# Fitting a nanobody to a polyketide cyclase

The surface this nanobody covers on a polyketide cyclase from Planotetraspora is a patchwork: a loop rich in proline and glycine, an acidic turn, and neighbouring stretches of strand and helix.

Target sequence: MSSPSLPEPVAAYLRAKRAHDSEGLVGTLTEDAVIIDDGNRHQGADAIRAWNDEASKKVRATYDVKEVKEAGGRTLVSVEVGGDFPGSPVVLGFEFTVDGDKISALTIAP

Starting nanobody: QVQLQESGGGLVQAGGSLRLSCAASGNISSIYVIGWYRQAPGKEREFVAAIFRSGITKYADSVKGRFTISRDNAKNTVYLQMNSLKPEDTAVYYCASSETTYWGQGTQVTVSS

Computed backbone of the complex, before any changes:
């Protein structure tokens, strides 16, 4: 019996995130997708691209999936985020809402 | 790049307290994490404490319960309150962030018995 696998758009998102590929990351999202990062809201391709570009410039972080759960139409991924920063590594929760073959919402929080 | 400046070190007797300050040259509200490392003579630099933009705090096991990290975004300053100090806390303390690429001079903390 295998563990639950990531929905394809979630796997593609994480590949793009690991590669620091903002265009690839936006390609996994619906047109009106919303990402909430520590309560800060980013909506739509331009805002999300800018957010990811800034984050990558500040820290070339690594992302290591530790746990995946499916609940209520959402995919909850525990991700260990590492990098050259105090308190590294840190585990954050990535809660994805998938709409068809794309991501419509993501919340990143502890 | 935001520059960080450490201050508040000094000589203190064991059991005493000190508060270190990490003053930033710019807005710290957008910085994902700020924290402290320390280095004693002949030893490697070690993590002490961090505060994340989300409000999460992390501490090295050796300081849990004695040290408290906090921040004041209006003053662009992160504080390390060090209570119940021990001689093994003697070190140069360095402030760093997720955006820091070089170490500053640090601030010396000396705890006498």
């Amino acid at each position: 019996m295998s563990s639950p696998s990531l929905p394809e758009p979630v796997a593609a998102y994480l590949r793009a995130k690991r590669a620091h590929d903002s265009e690839g990351l936006v390609g996994t999202l619906t047109e009106d997708a919303v990402i909430i990062d520590d309560g800060n809201r980013h909506q739509g391709a331009d805002a999300i691209r800018a957010w990811n570009d800034e984050a990558s410039k500040k820290v070339r972080a690594t992302y290591d999936v530790k746990e995946v759960k499916e609940a209520g139409g959402r995919t909850l991924v525990s991700v260990e985020v590492g990098g050259d920063f105090p308190g590294s590594p840190v585990v954050l929760g990535f809660e994805f809402t998938v709409d068809g073959d794309k991501i419509s919402a993501l919340t990143i929080a502890p | 790049q935001v520059q960080l400046q450490e201050s508040g070190g000094g000589l203190v007797q064991a059991g005493g307290s000190l508060r270190l300050s990490c003053a930033a040259s710019g807005n710290i509200s957008s910085i994902y994490v700020i924290g402290w490392y320390r280095q004693a003579p002949g030893k490697e630099r070690e993590f002490v404490a961090a505060i994340f933009r989300s409000g999460i705090t992390k501490y090295a096991d050796s300081v849990k319960g004695r040290f408290t990290i906090s921040r004041d975004n209006a003053k662009n300053t992160v504080y390390l309150q060090m209570n119940s100090l021990k001689p093994e806390d003697t070190a140069v303390y360095y402030c760093a962030s997720s955006e820091t690429t070089y170490w500053g001079q640090g601030t010396q903390v000396t705890v006498s018995s």

Numbering is sequential along each chain and follows no antibody scheme. Residues belong to the nanobody unless marked as the target's.

Initially, Val33, Tyr37, Phe47 and Ala50 gather around target Pro86, while Arg53 forms salt bridges with target Asp37 and Asp38. Each step makes substitutions in the incumbent, the best design so far. All structures and binding outcomes here are computational estimates, and none has been measured.

## The Phe85 loop of the target and its flanks

What happens with Ser98 to Gly and Glu99 to His, both in CDR3?

Prediction: The pair is expected to reduce affinity, so the starting design stays. Glu99 forms a salt bridge with target Lys58, whereas His99 rests against target Asp84. Position 98 makes only glancing contact either way, so the lost charge pairing may be the cost.

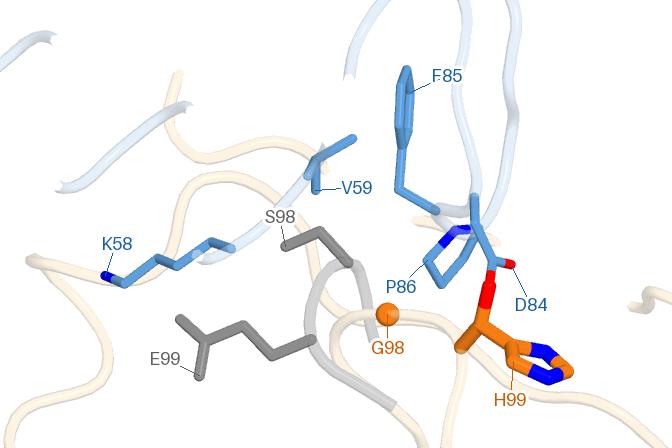
Ser98 to Gly and Glu99 to His near target Lys58 and Asp84, with old side chains gray, new ones orange and target residues blue. Each close-up shows one of several predicted models, with close polar atoms joined by dashes; a bond that most other predictions lack is treated as absent in the text.

What about Val33 to Pro in CDR1, Phe52 to Trp in CDR2 and Thr100 to Leu in CDR3?

Prediction: This ranks higher and becomes the incumbent. Pro33 keeps valine's contacts with target Phe85 and Pro86. The larger Trp52 ring retains target Val90 and trades Phe85 for Asp38, while position 100 still lacks a consistent partner. The pose shifts: Ile31 meets target Trp51, Glu54 and Ala55, Arg53 loses its salt bridges, and Phe47 leaves target Pro86. No single substitution can take the credit.

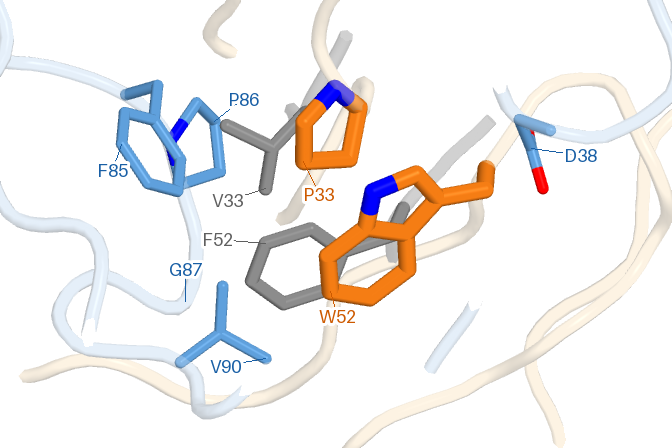
Phe52 to Trp and Val33 to Pro beside target Asp38, Phe85, Pro86 and Val90.

How do Ser30 to Gly in CDR1 and Lys58 to Arg in CDR2 fare?

Prediction: They are strongly disfavored by the calculation. The nanobody's Lys58 hydrogen-bonds to the backbone of target Gly87 and Pro89, while Ser30 only grazes target Asn40. Arginine's broader tip may fit that backbone poorly, but the variant cannot be placed reliably enough to tell.

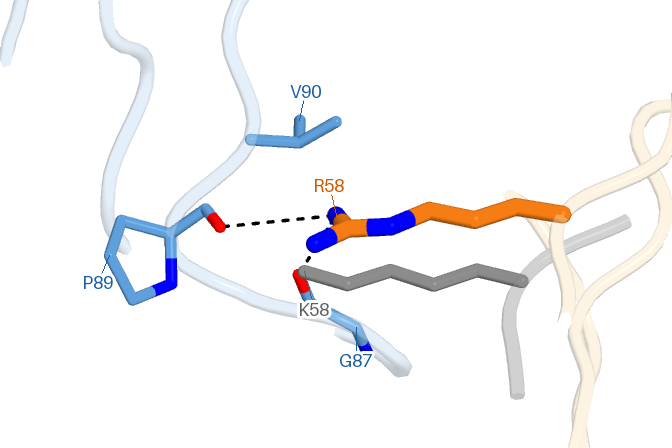
The nanobody's Lys58 to Arg near target Gly87, Pro89 and Val90.

What follows from Ile56 to Tyr in CDR2 and Glu99 to Gly?

Prediction: The pair is expected to enhance affinity and is carried forward. Tyr56, like isoleucine, lies against target Pro110, and aromatic rings generally suit proline. Glu99 by now only brushes target Lys58, whereas Gly99 makes a main-chain hydrogen bond with the backbone of target Asp84. Dropping the side chain may let the loops approach.

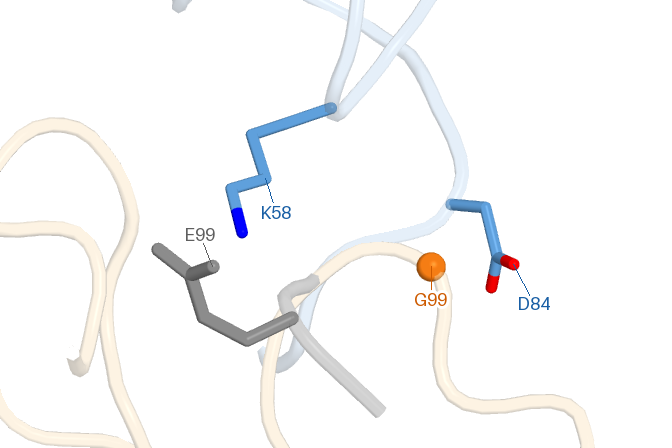
Glu99 to Gly near target Lys58 and Asp84, with the old binder laid onto the new pose.

## The target helix and nearby hydrophobic surface

Where do Ser30 to Thr and Ser98 to Ile lead?

Prediction: The ranking is essentially unchanged, and the incumbent stays. Ile98 settles against target Lys58, Val59 and Phe85, which serine merely skims. Position 30 exchanges a hydrogen bond to target Asn40 for a backbone one to target Lys58. The effects may cancel, or both may be small.

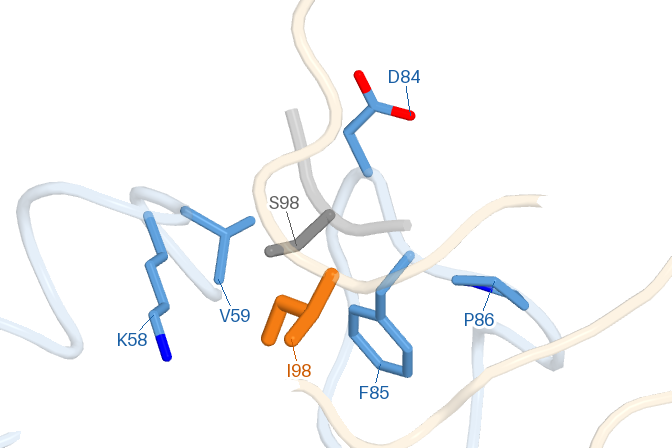
Ser98 to Ile beside target Lys58, Val59 and Phe85.

What about Tyr32 to Arg in CDR1, Tyr56 to Phe and Ser98 to Tyr?

Prediction: Together they are expected to hurt. Tyr32 hydrogen-bonds to the backbone of target Ala55 and lies against target Ala55, Lys58, Val59 and Phe85, but Arg32 just grazes target Asn40. Phe56 touches target Val90 as well as Pro110, and Tyr98 reaches target Glu54, Val59 and Phe85. These additions apparently fail to replace what Tyr32 supplies.

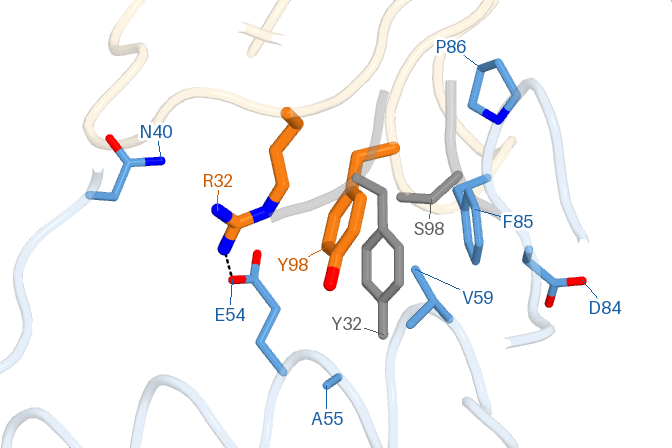
Ser98 to Tyr and Tyr32 to Arg among target Asn40, Glu54, Ala55, Val59 and Phe85.

What comes of Pro33 to Val with Trp52 to Asn?

Prediction: This is a large predicted loss. Pro33 sits against target Phe85 and Pro86, and Trp52 against target Asp38 and Val90, but the variant has no dependable pose. Since the starting design accommodates Val33, suspicion falls on replacing a broad ring with small, polar asparagine.

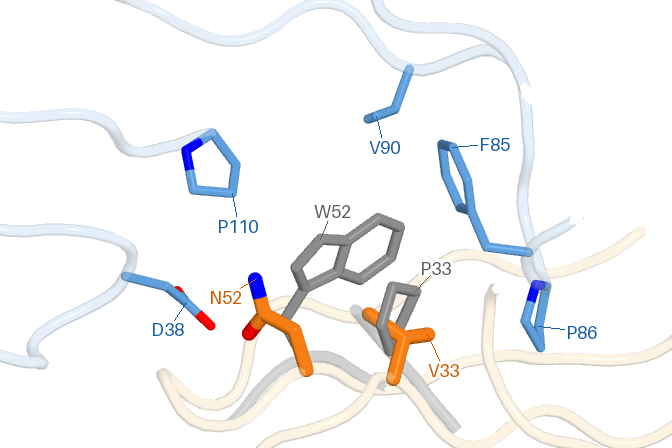
Trp52 to Asn and Pro33 to Val, overlaid on the incumbent's pose near target Asp38, Phe85, Pro86 and Val90.

## From Asp38 to Pro86 on the target

How do Asn27 to Arg in CDR1, Ser54 to Gly in CDR2 and Ser97 to Gly in CDR3 compare?

Prediction: They rank about level with the incumbent and are not kept. Position 27 has no lasting target contact, and position 97 skims target Pro86 before and after. Gly54 preserves the backbone hydrogen bond to target Asp38 but loses serine's other contacts there, and Trp52 leaves that aspartate too. The serine side chain seems dispensable.

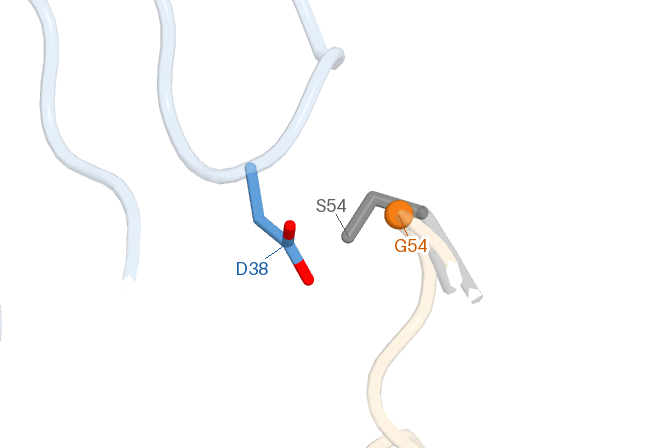
Ser54 to Gly beside target Asp38.

What happens with Ser30 to Gly, Pro33 to Asp and Ser54 to Gly?

Prediction: The design ranks far lower. No trustworthy pose emerges, and the hydroxyls that bond to target Asn40 and Asp38 are gone. Gly54 appears tolerated in the previous step, so likelier causes are a more flexible CDR1 or a charge where Pro33 meets the target's nonpolar Phe85 and Pro86.

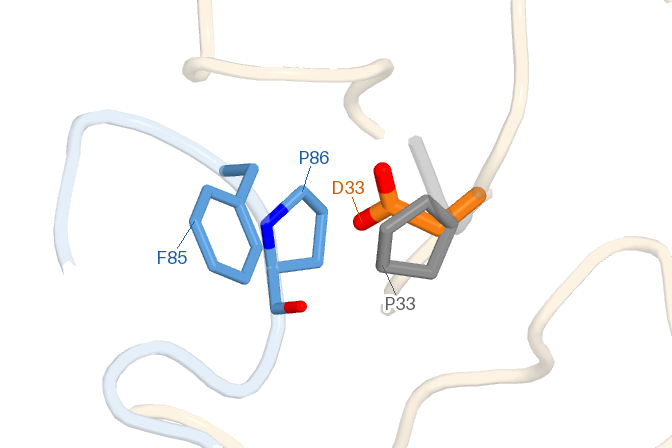
Pro33 to Asp, overlaid on the incumbent's pose beside target Phe85 and Pro86.

What about Ser30 to Tyr and Ser54 to Asn?

Prediction: The pair is favored by the calculation and gives the new incumbent. Tyr30 replaces serine's hydrogen bond to target Asn40 with packing against target Asn40 and His42, plus a backbone hydrogen bond to target Lys58. Asn54 keeps only the backbone bond to target Asp38 and reaches target Pro110. Arg53 also settles against target Asp38 and Gly39. Wider coverage may explain the gain, though neither substitution is tested alone.

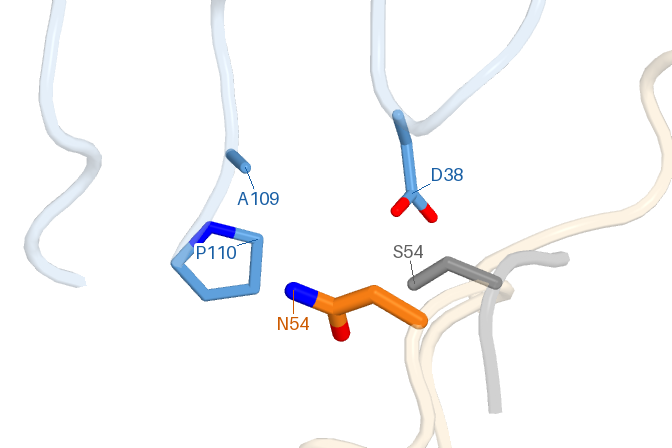
Ser54 to Asn near target Asp38, Ala109 and Pro110.

How do Pro33 to Trp, Tyr56 to Phe and Gly99 to Arg fare?

Prediction: They are expected to reduce affinity sharply. The variant's placement is uncertain, so only the old contacts offer clues. Pro33 touches target Phe85, and Gly99 bonds to the backbone of target Asp84, so bulky replacements could crowd that loop. Phe56, which retains the ring that meets target Pro110, looks milder.

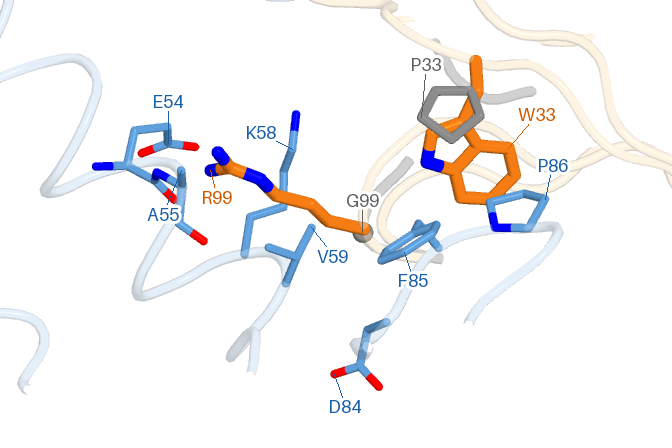
Gly99 to Arg and Pro33 to Trp, overlaid on the incumbent's pose near target Lys58, Asp84 and Phe85.

What follows from Tyr32 to Lys, Pro33 to Gly and, in CDR2, Arg53 to Lys?

Prediction: The calculation strongly disfavors the combination, and its new contacts cannot be read reliably. In the incumbent, Tyr32 now only brushes target Asp38, Arg53 lies along target Asp38 and Gly39, and Pro33 meets target Phe85. Glycine removes proline's packing surface and rigidity, a plausible cost, although either lysine could contribute.

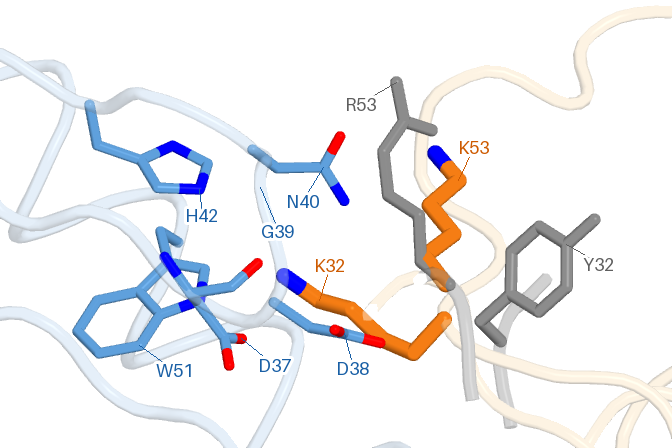
Arg53 to Lys and Tyr32 to Lys, overlaid on the incumbent's pose near target Asp37, Asp38 and Gly39.

Where do Arg53 to Leu and Asn54 to Thr lead?

Prediction: The result ranks lower. Both positions keep their backbone hydrogen bonds to target Asp38, but Leu53 loses arginine's packing against target Asp38 and Gly39. Thr54 leaves target Pro110 for extra bonding and packing at target Asp38. Meanwhile Tyr30 loses target His42 and Lys58, and Trp52 loses target Phe85, suggesting that the disturbance spreads.

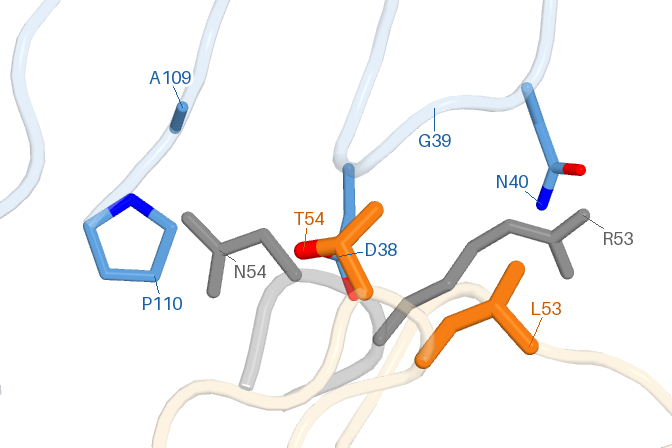
Arg53 to Leu and Asn54 to Thr beside target Asp38, Gly39 and Pro110.

What comes of Ala50 to Val and Arg53 to Glu, both in CDR2?

Prediction: They are expected to hurt greatly. Glu53 keeps the backbone bond to target Asp38 and adds a hydrogen bond to target Asn40, but brings its negative charge close to that aspartate. Repulsion is a likely cost. Val50 may contribute too: it extends from target Pro86 onto Gly87, while Phe47 loses contact with that proline.

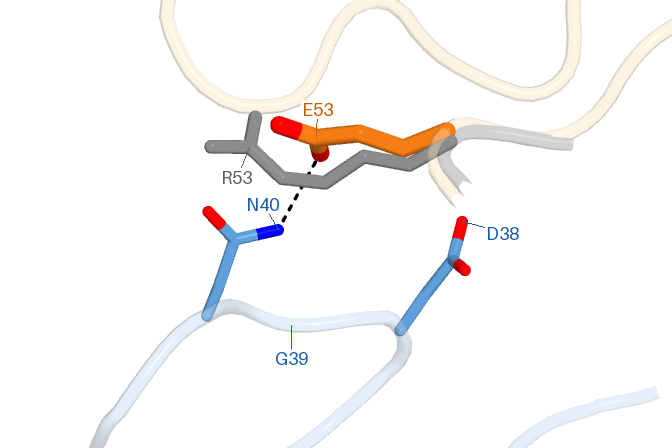
Arg53 to Glu near target Asp38, Gly39 and Asn40.

## Where CDR1 and CDR3 meet the target

What about Ser29 to Gly in CDR1, Tyr56 to Asn and Leu100 to Tyr?

Prediction: A large predicted loss results. Leu100 by now rests on target Asp84, Phe85 and Pro86, and Tyr100 keeps these contacts while adding a hydrogen bond to that phenylalanine's backbone. Asn56 still meets target Pro110, and Ile31 gains target Trp51, Glu54 and Ala55. However, Gly29 loses the backbone bond to target Asn40, Tyr30 leaves target Asn40 and His42, and Trp52 leaves target Phe85. Those losses may outweigh the additions.

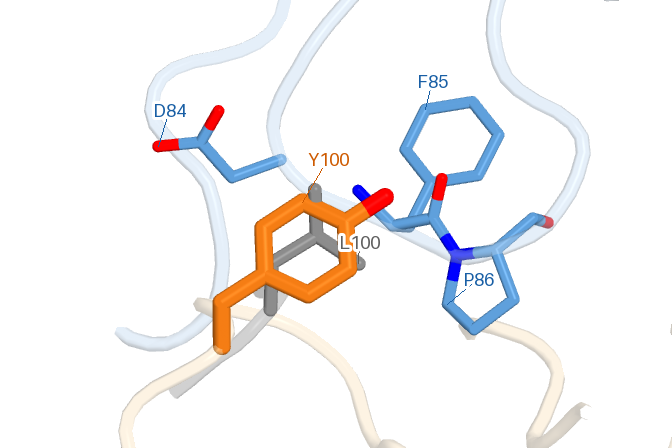
Leu100 to Tyr near target Asp84, Phe85 and Pro86, with the old binder laid onto the new pose.

How do Tyr30 to Gln and Pro33 to Ile compare?

Prediction: They rank far below the incumbent. Gln30 gives up tyrosine's contacts with target Asn40 and His42 and only skims target Lys58. Ile33 touches target Pro86 as well as Phe85, and Arg53 gains a salt bridge to target Asp38. Yet Ser29 loses target Asn40, and Trp52 loses target Asp38 and Phe85. Reduced aromatic packing could be responsible.

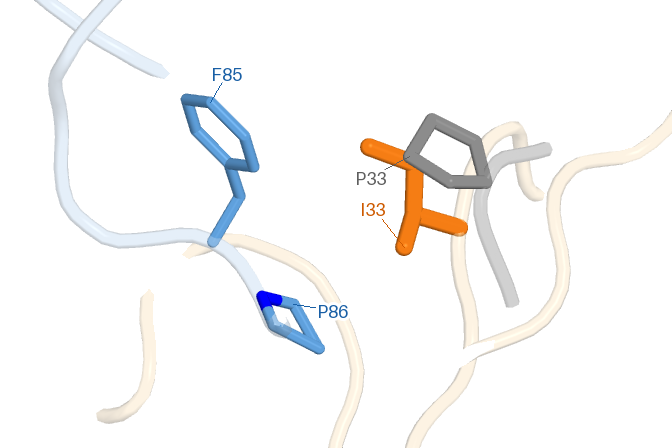
Pro33 to Ile beside target Phe85 and Pro86.

What happens with Tyr56 to Leu, Ser98 to Asn and Leu100 to Lys?

Prediction: The set is expected to reduce affinity greatly. Leu56 retains target Pro110, and Asn98 makes firmer contact than serine with target Lys58. Lys100 forms a salt bridge with target Asp84 but abandons target Phe85 and Pro86, although Tyr32 and Pro33 gain contacts there. Ser29 loses target Asn40, and Tyr30 loses target His42 and Lys58. The new charge pair seems a poor trade.

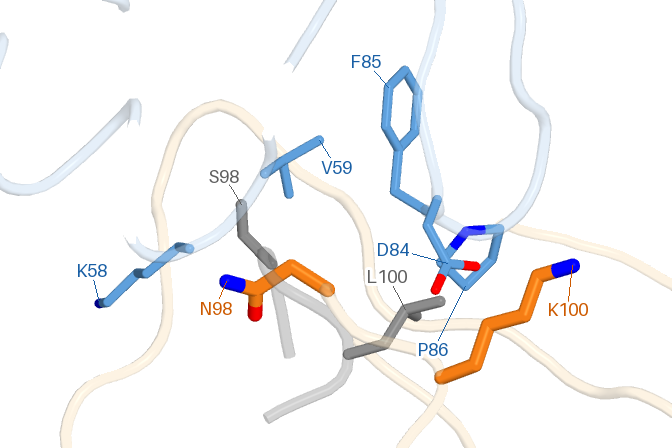
Ser98 to Asn and Leu100 to Lys among target Lys58, Asp84, Phe85 and Pro86.

## The whole interface

The best design is the incumbent formed by adding Ser30 to Tyr and Ser54 to Asn. It also carries Val33 to Pro, Phe52 to Trp, Ile56 to Tyr, Glu99 to Gly and Thr100 to Leu. It ranks far higher than the start, and its interface is predicted with confidence.

Final nanobody: QVQLQESGGGLVQAGGSLRLSCAASGNISYIYPIGWYRQAPGKEREFVAAIWRNGYTKYADSVKGRFTISRDNAKNTVYLQMNSLKPEDTAVYYCASSGLTYWGQGTQVTVSS

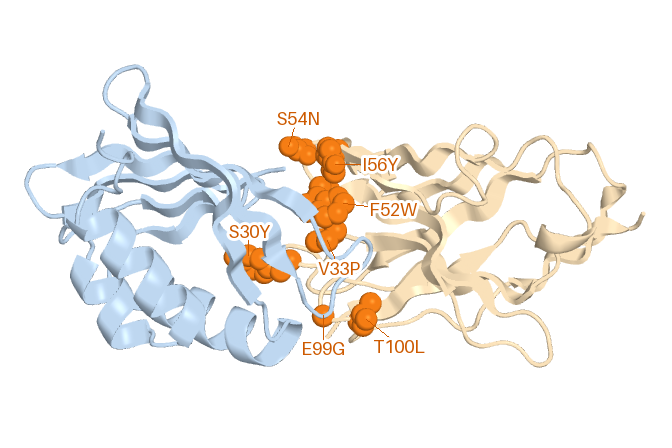
The final complex, with the target pale blue, the nanobody pale orange and side chains that differ from the start as orange spheres.

The predictions favor a largely nonpolar cradle for target Phe85, Pro86 and Gly87, built from Pro33, Tyr37, Phe47, Ala50, Trp52 and Leu100. On either side, the nanobody's Lys58 and small Gly99 hydrogen-bond to the target backbone. Aromatic rings are favored at position 30, against target Asn40 and His42, and at 56, against target Pro110. Backbone hydrogen bonds link Ser29 to target Asn40, and Arg53 and Asn54 to target Asp38.

Because substitutions always come in groups, individual preferences remain inferences. The predictions argue against a negative charge at 53, small polar replacements for the rings at 30, 52 and 56, lysine at 100, and replacing Pro33 once it is in place. They favor preserving packing across the whole site over adding a salt bridge or hydrogen bond at its expense.